Substitutions in a nanobody against thymidylate kinase: interface contacts and predicted binding

The target was thymidylate kinase, an enzyme that phosphorylates thymidine monophosphate. The binder was a nanobody. Both the structures and the binding outcomes described here were computed from models of the complex; none was measured.

Target sequence: MASRRGALIVLEGVDRAGKTTQGLKLVTALCASGHRAELLRFPERSTEIGKLLNSYLEKKTELEDHSVHLLFSANRWEQVPLIKAKLNQGVTLVLDRYAFSGVAFTGAKENFSLDWCKQPDVGLPKPDLILFLQLQLLDAAARGEFGLERYETGTFQKQVLLCFQQLMEEKNLNWKVVDASKSIEEVHKEIRAHSEDAIRNAAQRPLGELWK

Starting binder sequence: EVQLVESGGGLVQPGGSLRLSCAASGVTFSNADMGWFRQAPGKGREFVATHENLWLGSRTNYADSVKGRFTISRDNAGNSVYLQMNSLRAEDTAVYYCLFDFEDYLRAGASLLYWGQGTQVTVSS

Backbone model:
């Protein structure tokens, strides 16, 4: 009897969508219901690459935009052996951000194509589920819909959202959009339902490779 | 270096009150989601309350077990978060951890989450 692998579940979202609260609640609930589940965060700040990224994020050092994009990707790659080992042991992993954040946030900058931004992450472990936490009023306001002018977002955040929307057009990835403006318990219930489904489905198929 | 300093824990009788405080130092950013989790003996860490800084204002969230008894608040000037705990029960006994999730430099799609060291709350006669 072959061992069932855990699911690779990714939480994505724009800033201020409550992603941290939901990630922590999800892992707690999965463990309470008998699953083996762990939360990983990107960037992983404890490695040598992670320490450099942490200095950049805390504004103690400056990094050129292509360089920082590649270092974030390298930080993901250095965790691949751990991710694969945990999944093979039947541990479900909930990732707080992943390749999609890396691509969306660089792709929102001037003079970066989405295709170039994706290339360093091609071949990473493919998520079984990608949960995108969205504030629907902000999404509608970013698209300029009539009557929503008071919900204006910053120009950069609009570009990040557009990049995520383009990434979500890839139908061979299991994206689920969750309205994060609902109550914390309503959002959690929806996220948990999708996650339980992903765990069941992951046991029936091998781990894929991202963007191949 | 970012550091979170918690205070206000202690021993209290059932029905009593405590106010927990947590202040962030070493911070170069101004926006954060803030919250409290707790860990009872022999149990995992559980959600208690969060104060989220959303685009359309703020939102407070509470675990069902503490609604109506606990109130989370924040001090914008001091990067501090508070948890007012009223009508305390024996099951509220736990180590309480504050957390800060800073989002001020998300140009690289990164979360900067920090945890406090924890403060003990014991509810017992």

Residues are numbered sequentially along each chain, not by an antibody scheme.

In the modelled starting complex, the third binder loop (CDR3) did much of the work. Binder Asp101 hydrogen-bonded to target Thr20, Leu113 packed on target Thr20 and Arg41, and Tyr114 hydrogen-bonded to target Glu58. Ala110 and Leu112 packed on target Leu57. From the second loop (CDR2), binder Trp55 and Leu56 lay against nonpolar and mixed surface including target Leu137 and Leu138, while the Arg59 side chain hydrogen-bonded to the backbone of target Ala180, Ser181 and Lys182. Framework residues Phe37 and Phe47 covered target Leu24, Thr21 and Ile184. Each candidate below carried one substitution in the best design so far.

1. Leu113Asp was made in CDR3 of the starting design. With this substitution, the binder was predicted to bind the target less readily, and the starting design was kept. Leu113 had packed on target Thr20 and Arg41, and its backbone had hydrogen-bonded to target Arg45. The model did not place the Asp113 variant reliably, so its new contacts could not be compared with the old ones, and the cause of the decline stayed open.

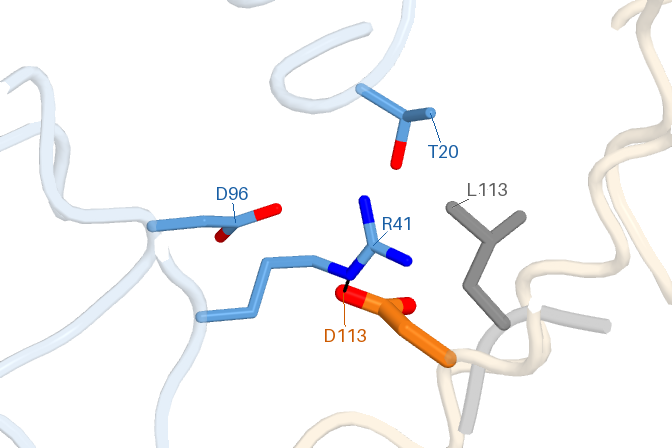
Close-up of Leu113Asp, with the old side chain in gray, the new one in orange and target residues Thr20, Arg41 and Asp96 in blue. Only one of the repeated predictions is pictured each time, with dashes for its possible hydrogen bonds; the discussion ignores those that don't recur across predictions.

2. Ser111Ala was made in CDR3 of the starting design. Relative to the best design so far, the predicted affinity of this candidate was lowered, and the substitution was not carried forward. Ser111 had sat at the margin of target Lys19, Thr20, Arg41, Asp96 and Arg97 without a firm contact to any of them. The variant's position was uncertain in the model. The change removed only a small polar group, and the contacts do not explain why that should have cost binding.

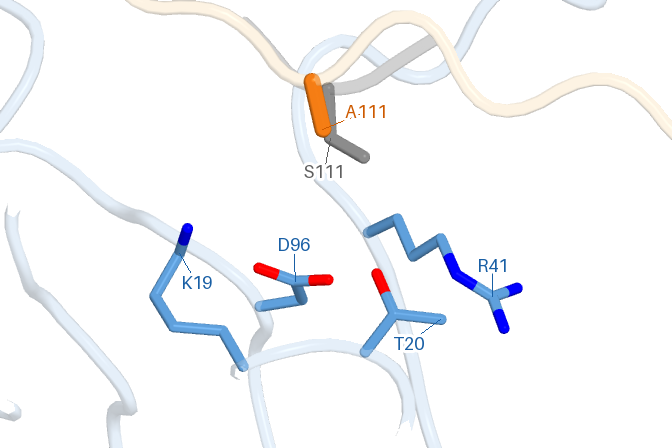
Close-up of Ser111Ala near target residues Lys19, Thr20, Arg41 and Asp96.

3. Glu103Pro was made in CDR3 of the starting design. Predicted binding deteriorated by a large margin, and Glu103 was retained. The Glu103 side chain had hydrogen-bonded to the backbone of target Arg16 and packed on target Asp15, although its negative charge also lay close to that like-charged residue. No dependable placement was obtained for Pro103. One likely factor is that proline's nonpolar side chain cannot replace the hydrogen bond to Arg16.

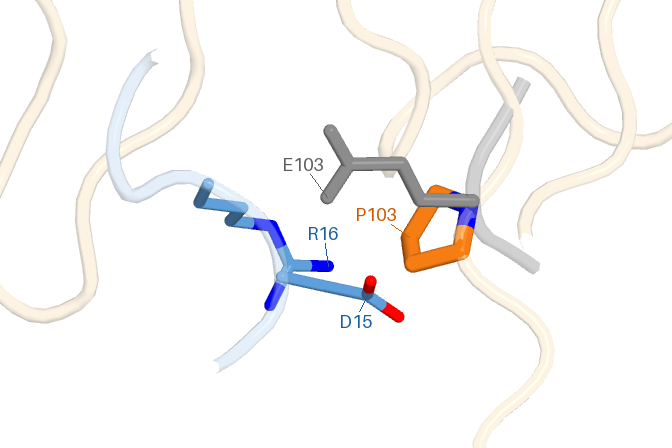
Close-up of Glu103Pro near target residues Asp15 and Arg16.

4. Leu99Trp was made at the start of CDR3 in the starting design. This candidate was predicted to bind the target far better, and it became the best design so far. Leu99 had made only marginal contact with target Leu24, whereas Trp99 packed on target Thr20. Elsewhere, binder Asp33 gained packing and a salt bridge with target Arg16, and binder Glu103 no longer sat beside target Asp15. Binder Trp55 exchanged packing on target Arg16 for packing on target Ala141. The larger aromatic side chain probably helped by covering more of the target surface.

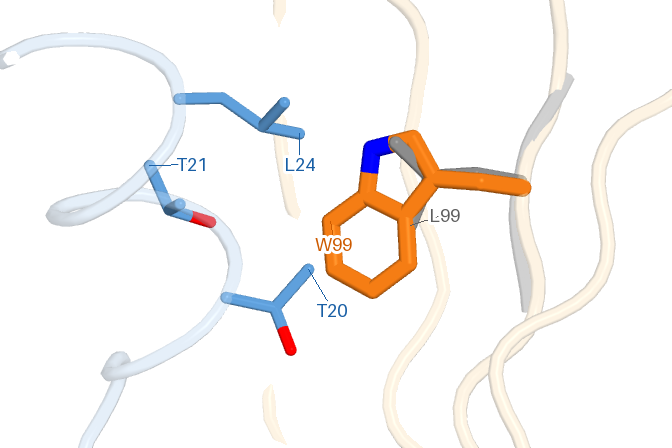
Close-up of Leu99Trp near target residues Thr20, Thr21 and Leu24.

5. Tyr105Pro was made in CDR3 of the design carrying Trp99. With it, the binder was predicted to bind the target more readily, and the substitution was carried forward. Tyr105 had packed on target Asp15 and Gln157. Pro105 instead packed on target Thr153, and its backbone hydrogen-bonded to target Gln157. The backbone of binder Asn53 also gained a hydrogen bond to target Arg16, while binder Trp55 gave up target Leu138 and Ala141 for Thr153. The smaller side chain may have suited this part of the surface better than the bulky tyrosine.

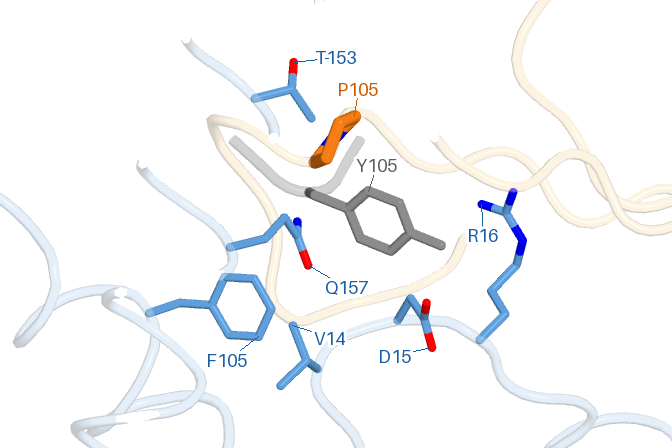
Close-up of Tyr105Pro near target residues Val14, Asp15, Arg16, Phe105, Thr153 and Gln157.

6. Asp101Tyr was made in CDR3 of the best design so far, which carried Trp99 and Pro105. Relative to that design, predicted affinity was greatly lowered, and Asp101 was kept. Asp101 had formed a salt bridge with target Arg41, hydrogen-bonded to target Thr20 and packed on target Arg16. Tyr101 only skirted target Asp15, Lys19, Thr20 and Arg97. Binder Trp99 also lost its packing on target Thr20, and binder Glu103 its packing on target Arg16. The likeliest reason is the loss of a negative charge that had paired with a basic target residue.

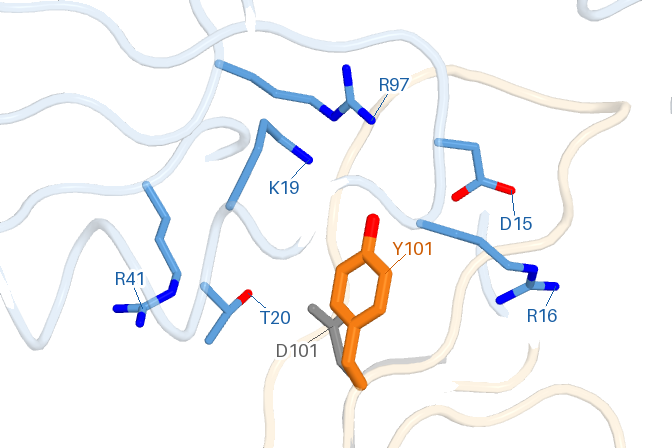
Close-up of Asp101Tyr near target residues Asp15, Arg16, Lys19, Thr20, Arg41 and Arg97.

7. Arg59Met was made in CDR2 of the same best design. Predicted binding deteriorated, and Arg59 was retained. The Arg59 side chain had hydrogen-bonded to the backbone of target Ala180 and packed on target Leu135; Met59 held no lasting contact with the target. Backbone hydrogen bonds from binder Asn53 to target Arg16 and from binder Pro105 to target Gln157 disappeared as well. Methionine is long but has no charge and no hydrogen to donate, which probably accounts for part of the loss.

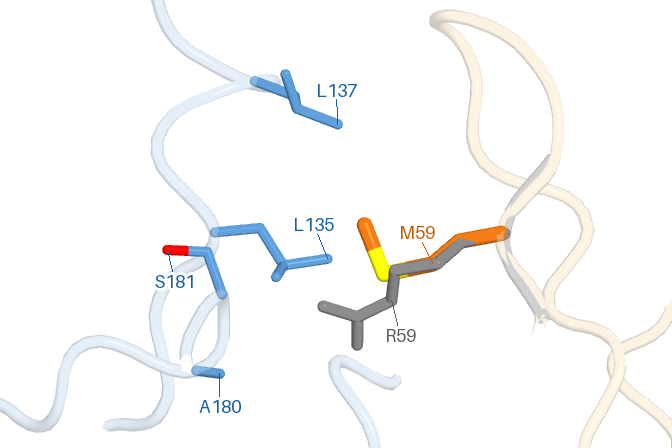
Close-up of Arg59Met near target residues Leu135, Leu137, Ala180 and Ser181.

8. Arg107Asn was made in CDR3 of the same best design. For this candidate there was essentially no predicted gain or loss, and Arg107 stayed in place. Arg107 had formed a salt bridge with target Glu62, packed on target Tyr56 and Lys59, and hydrogen-bonded to the backbone of Tyr56. Asn107 still packed on and hydrogen-bonded to Tyr56 but gave up the salt bridge. Binder Trp55 lost its packing on target Thr153, and the backbone of binder Gly109 its hydrogen bond to target Arg97. The polar contact kept with Tyr56 may have offset these losses.

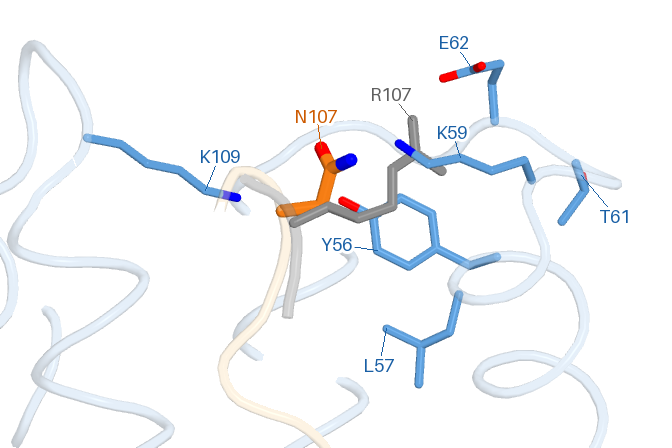
Close-up of Arg107Asn near target residues Tyr56, Leu57, Lys59, Thr61, Glu62 and Lys109.

9. Phe102His was made in CDR3 of the same best design. The binder was predicted to bind the target less readily, and Phe102 was kept. Phe102 had made only a glancing approach to target Arg16, and His102 had no stable target contact. The one recorded loss elsewhere was the hydrogen bond from the backbone of binder Gly109 to target Arg97. That loss also accompanied Arg107Asn, where predicted binding held level, so the contacts do not settle the cause.

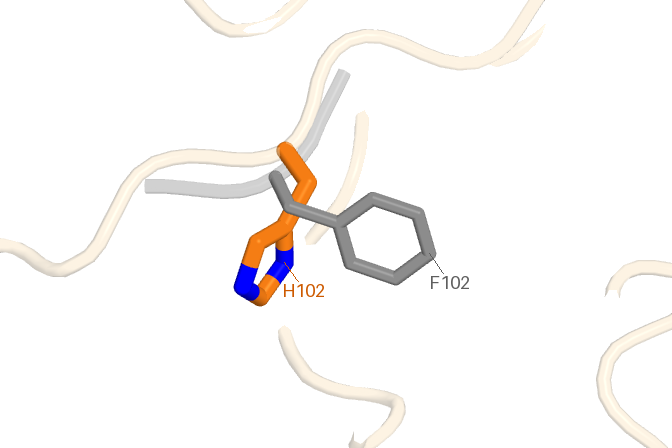
Close-up of Phe102His, with no target residue close enough to be drawn.

10. Tyr114Glu was made at the end of CDR3 in the same best design. Relative to that design, predicted affinity was lowered, and Tyr114 was kept. Tyr114 had hydrogen-bonded to target Arg45 and Glu58 and packed on Arg45. Glu114 instead brought a negative charge close to the like-charged Glu58. Binder Trp99 lost its packing on target Thr20, and backbone hydrogen bonds at binder Pro105 and Leu113 were lost, although binder Asn31 and Ser111 gained new ones to target Arg16 and Arg45. Charge repulsion at Glu58 is a plausible contributor.

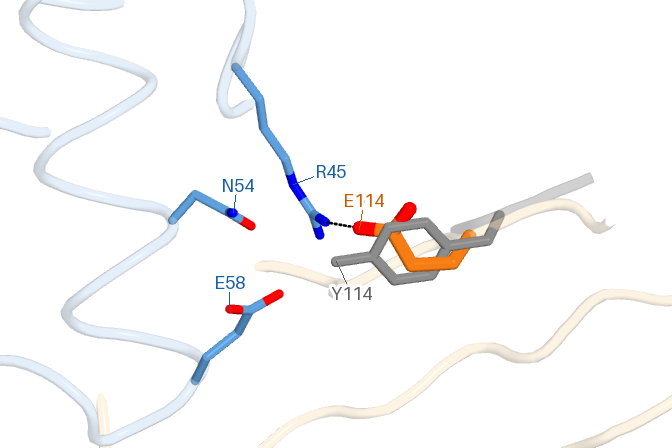
Close-up of Tyr114Glu near target residues Arg45, Asn54 and Glu58.

11. Leu113Asp was made again, this time in the best design so far with Trp99 and Pro105 already present. Predicted binding improved, and the substitution was carried forward. Leu113 had packed on target Thr20 and Arg41. Asp113 formed salt bridges with target Arg41 and Arg45 while its backbone kept the hydrogen bond to Arg45. The backbones of binder Asn31 and Glu103 gained hydrogen bonds to target Arg16, whereas binder Asp101 lost its hydrogen bond to target Thr20. A negative charge between two basic residues probably outweighed the lost packing. The same substitution had fared worse in the starting design, so its benefit appears to depend on the surrounding sequence.

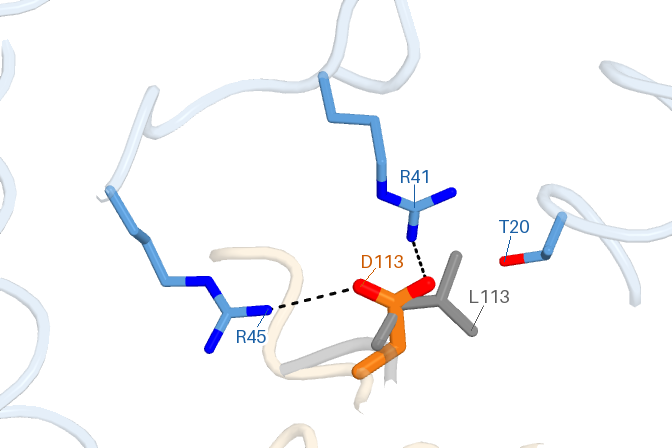
Close-up of Leu113Asp near target residues Thr20, Arg41 and Arg45.

12. Tyr114Asn was made in CDR3 of the new best design, which carried Trp99, Pro105 and Asp113. This candidate was predicted to bind the target far worse, and Tyr114 was kept. Tyr114 had hydrogen-bonded to target Arg45 and Glu58. The model could not settle on a trustworthy position for the Asn114 variant. Asparagine is polar but, like the glutamate tried earlier, lacks an aromatic ring, which may be part of what this position needs.

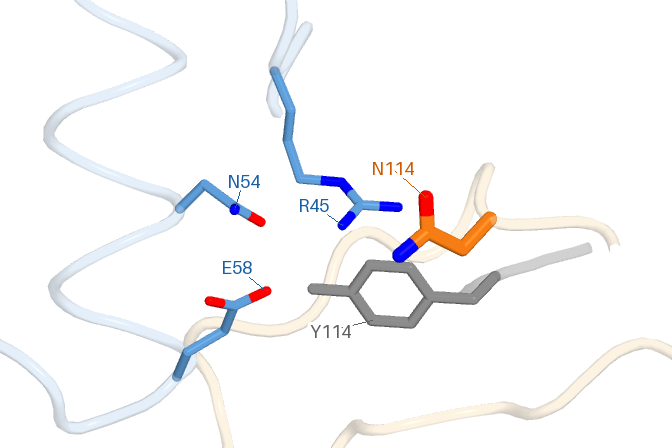
Close-up of Tyr114Asn near target residues Arg45, Asn54 and Glu58, with the variant laid onto the earlier design's pose.

13. Trp99Leu restored the original CDR3 residue within the best design so far. With leucine back, the binder was predicted to bind the target much less readily, and Trp99 was kept. Trp99 had packed on target Thr20, while Leu99 again reached only the fringe of target Leu24. The whole binder also adopted a different pose, so the decline cannot be assigned to this one contact. The result is nevertheless consistent with a need for the larger aromatic side chain.

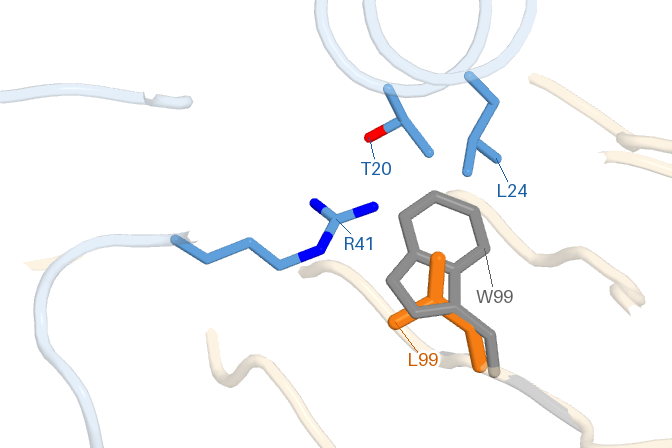
Close-up of Trp99Leu near target residues Thr20, Leu24 and Arg41, with the old binder laid onto the new pose.

14. Gly109Arg was made in CDR3 of the same best design. Relative to it, predicted affinity was greatly lowered, and Gly109 was kept. The backbone at position 109 kept its hydrogen bond to target Arg97, and Arg109 also packed on target Phe105. The binder shifted, however. Asp33 lost its packing and salt bridge with target Arg16, and the backbone of Asn31 lost its hydrogen bond there. New hydrogen bonds from binder Thr50 and Glu52 to target Thr21 did not make up the difference. The bulk of arginine, where glycine has no side chain, may have forced the shift.

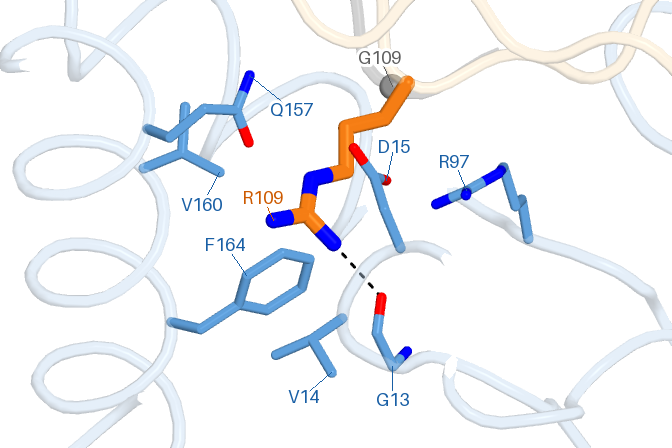
Close-up of Gly109Arg near target residues Gly13, Val14, Asp15, Arg97, Gln157, Val160 and Phe164.

15. Ser111Gly was made in CDR3 of the same best design. Predicted binding held about steady, and Ser111 stayed. The Ser111 backbone had hydrogen-bonded to the backbone of target Phe42; Gly111 lost that bond and merely approached target Arg41, Phe42, Pro43, Leu57 and Arg97. Binder Arg107 also moved out of its unfavorable closeness to target Lys59, which may have compensated. The contacts do not explain why alanine here had been predicted to weaken the starting design.

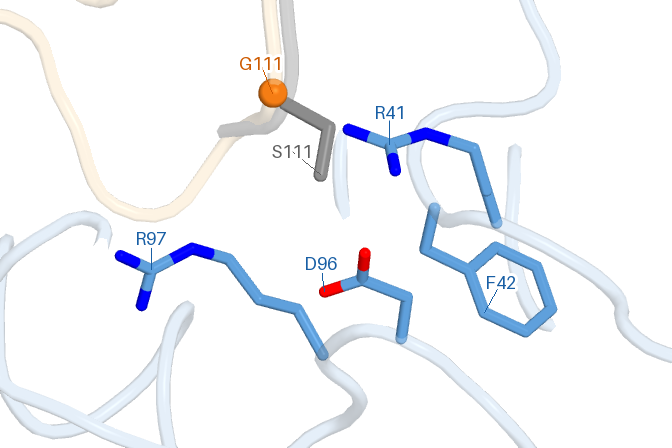
Close-up of Ser111Gly near target residues Arg41, Phe42, Asp96 and Arg97.

16. Asn31Ser was made in the first binder loop (CDR1) of the same best design. This candidate showed essentially no predicted gain or loss, and Asn31 was kept. The residue's backbone hydrogen-bonded to target Arg16 before and after the change. Binder Trp55 gained packing on target Leu137, and Arg107 again left the neighborhood of target Lys59. Because the bond at position 31 came from the backbone, the exchange of one small polar side chain for another probably mattered little.

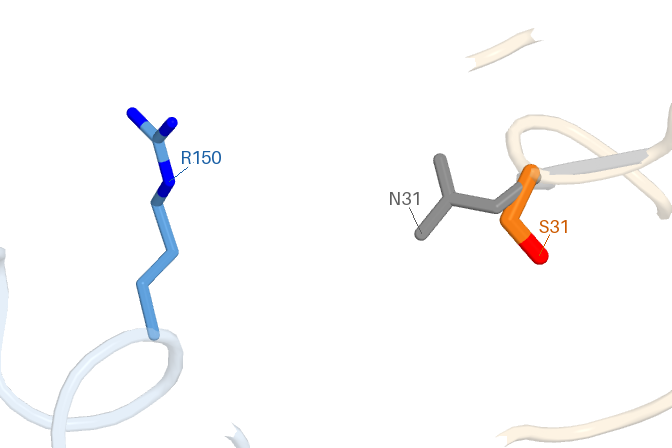
Close-up of Asn31Ser near target residue Arg150.

The best design overall carried Leu99Trp, Tyr105Pro and Leu113Asp, and was predicted to bind far better than the starting design.

Final binder sequence: EVQLVESGGGLVQPGGSLRLSCAASGVTFSNADMGWFRQAPGKGREFVATHENLWLGSRTNYADSVKGRFTISRDNAGNSVYLQMNSLRAEDTAVYYCWFDFEDPLRAGASLDYWGQGTQVTVSS

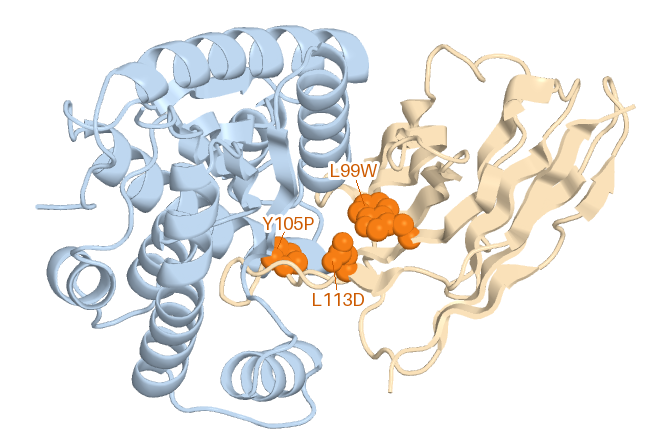
The whole final complex, with the target in pale blue, the binder in pale orange and the side chains that differ from the start as orange spheres.

In its confidently modelled interface, binder Asp33 and Glu103 formed salt bridges with target Arg16 and Arg97, and Asp113 with Arg41 and Arg45. Trp55 and Leu56 covered target surface around Phe146, and Phe37, Phe47 and Trp99 covered the helix around Thr20, Thr21 and Leu24.

The predictions favor a binder that matches this target's basic patches with acidic side chains and its helices with aromatic ones. Position 99 favored a large aromatic residue: tryptophan was preferred to leucine in both directions, although the pose changed on reversal. Position 101 favored aspartate over tyrosine. Position 113 favored aspartate once Trp99 and Pro105 were present, but not before. Position 105 favored compact proline over tyrosine, position 59 favored arginine that can reach the target's backbone, and position 114 favored tyrosine over both glutamate and asparagine. Positions 31 and 107 tolerated other polar residues, while position 111 accepted glycine in the later design but not alanine in the first. The predictions advise against an acidic side chain beside target Glu58, bulk at binder position 109, and proline at position 103, the last tested only in the starting design.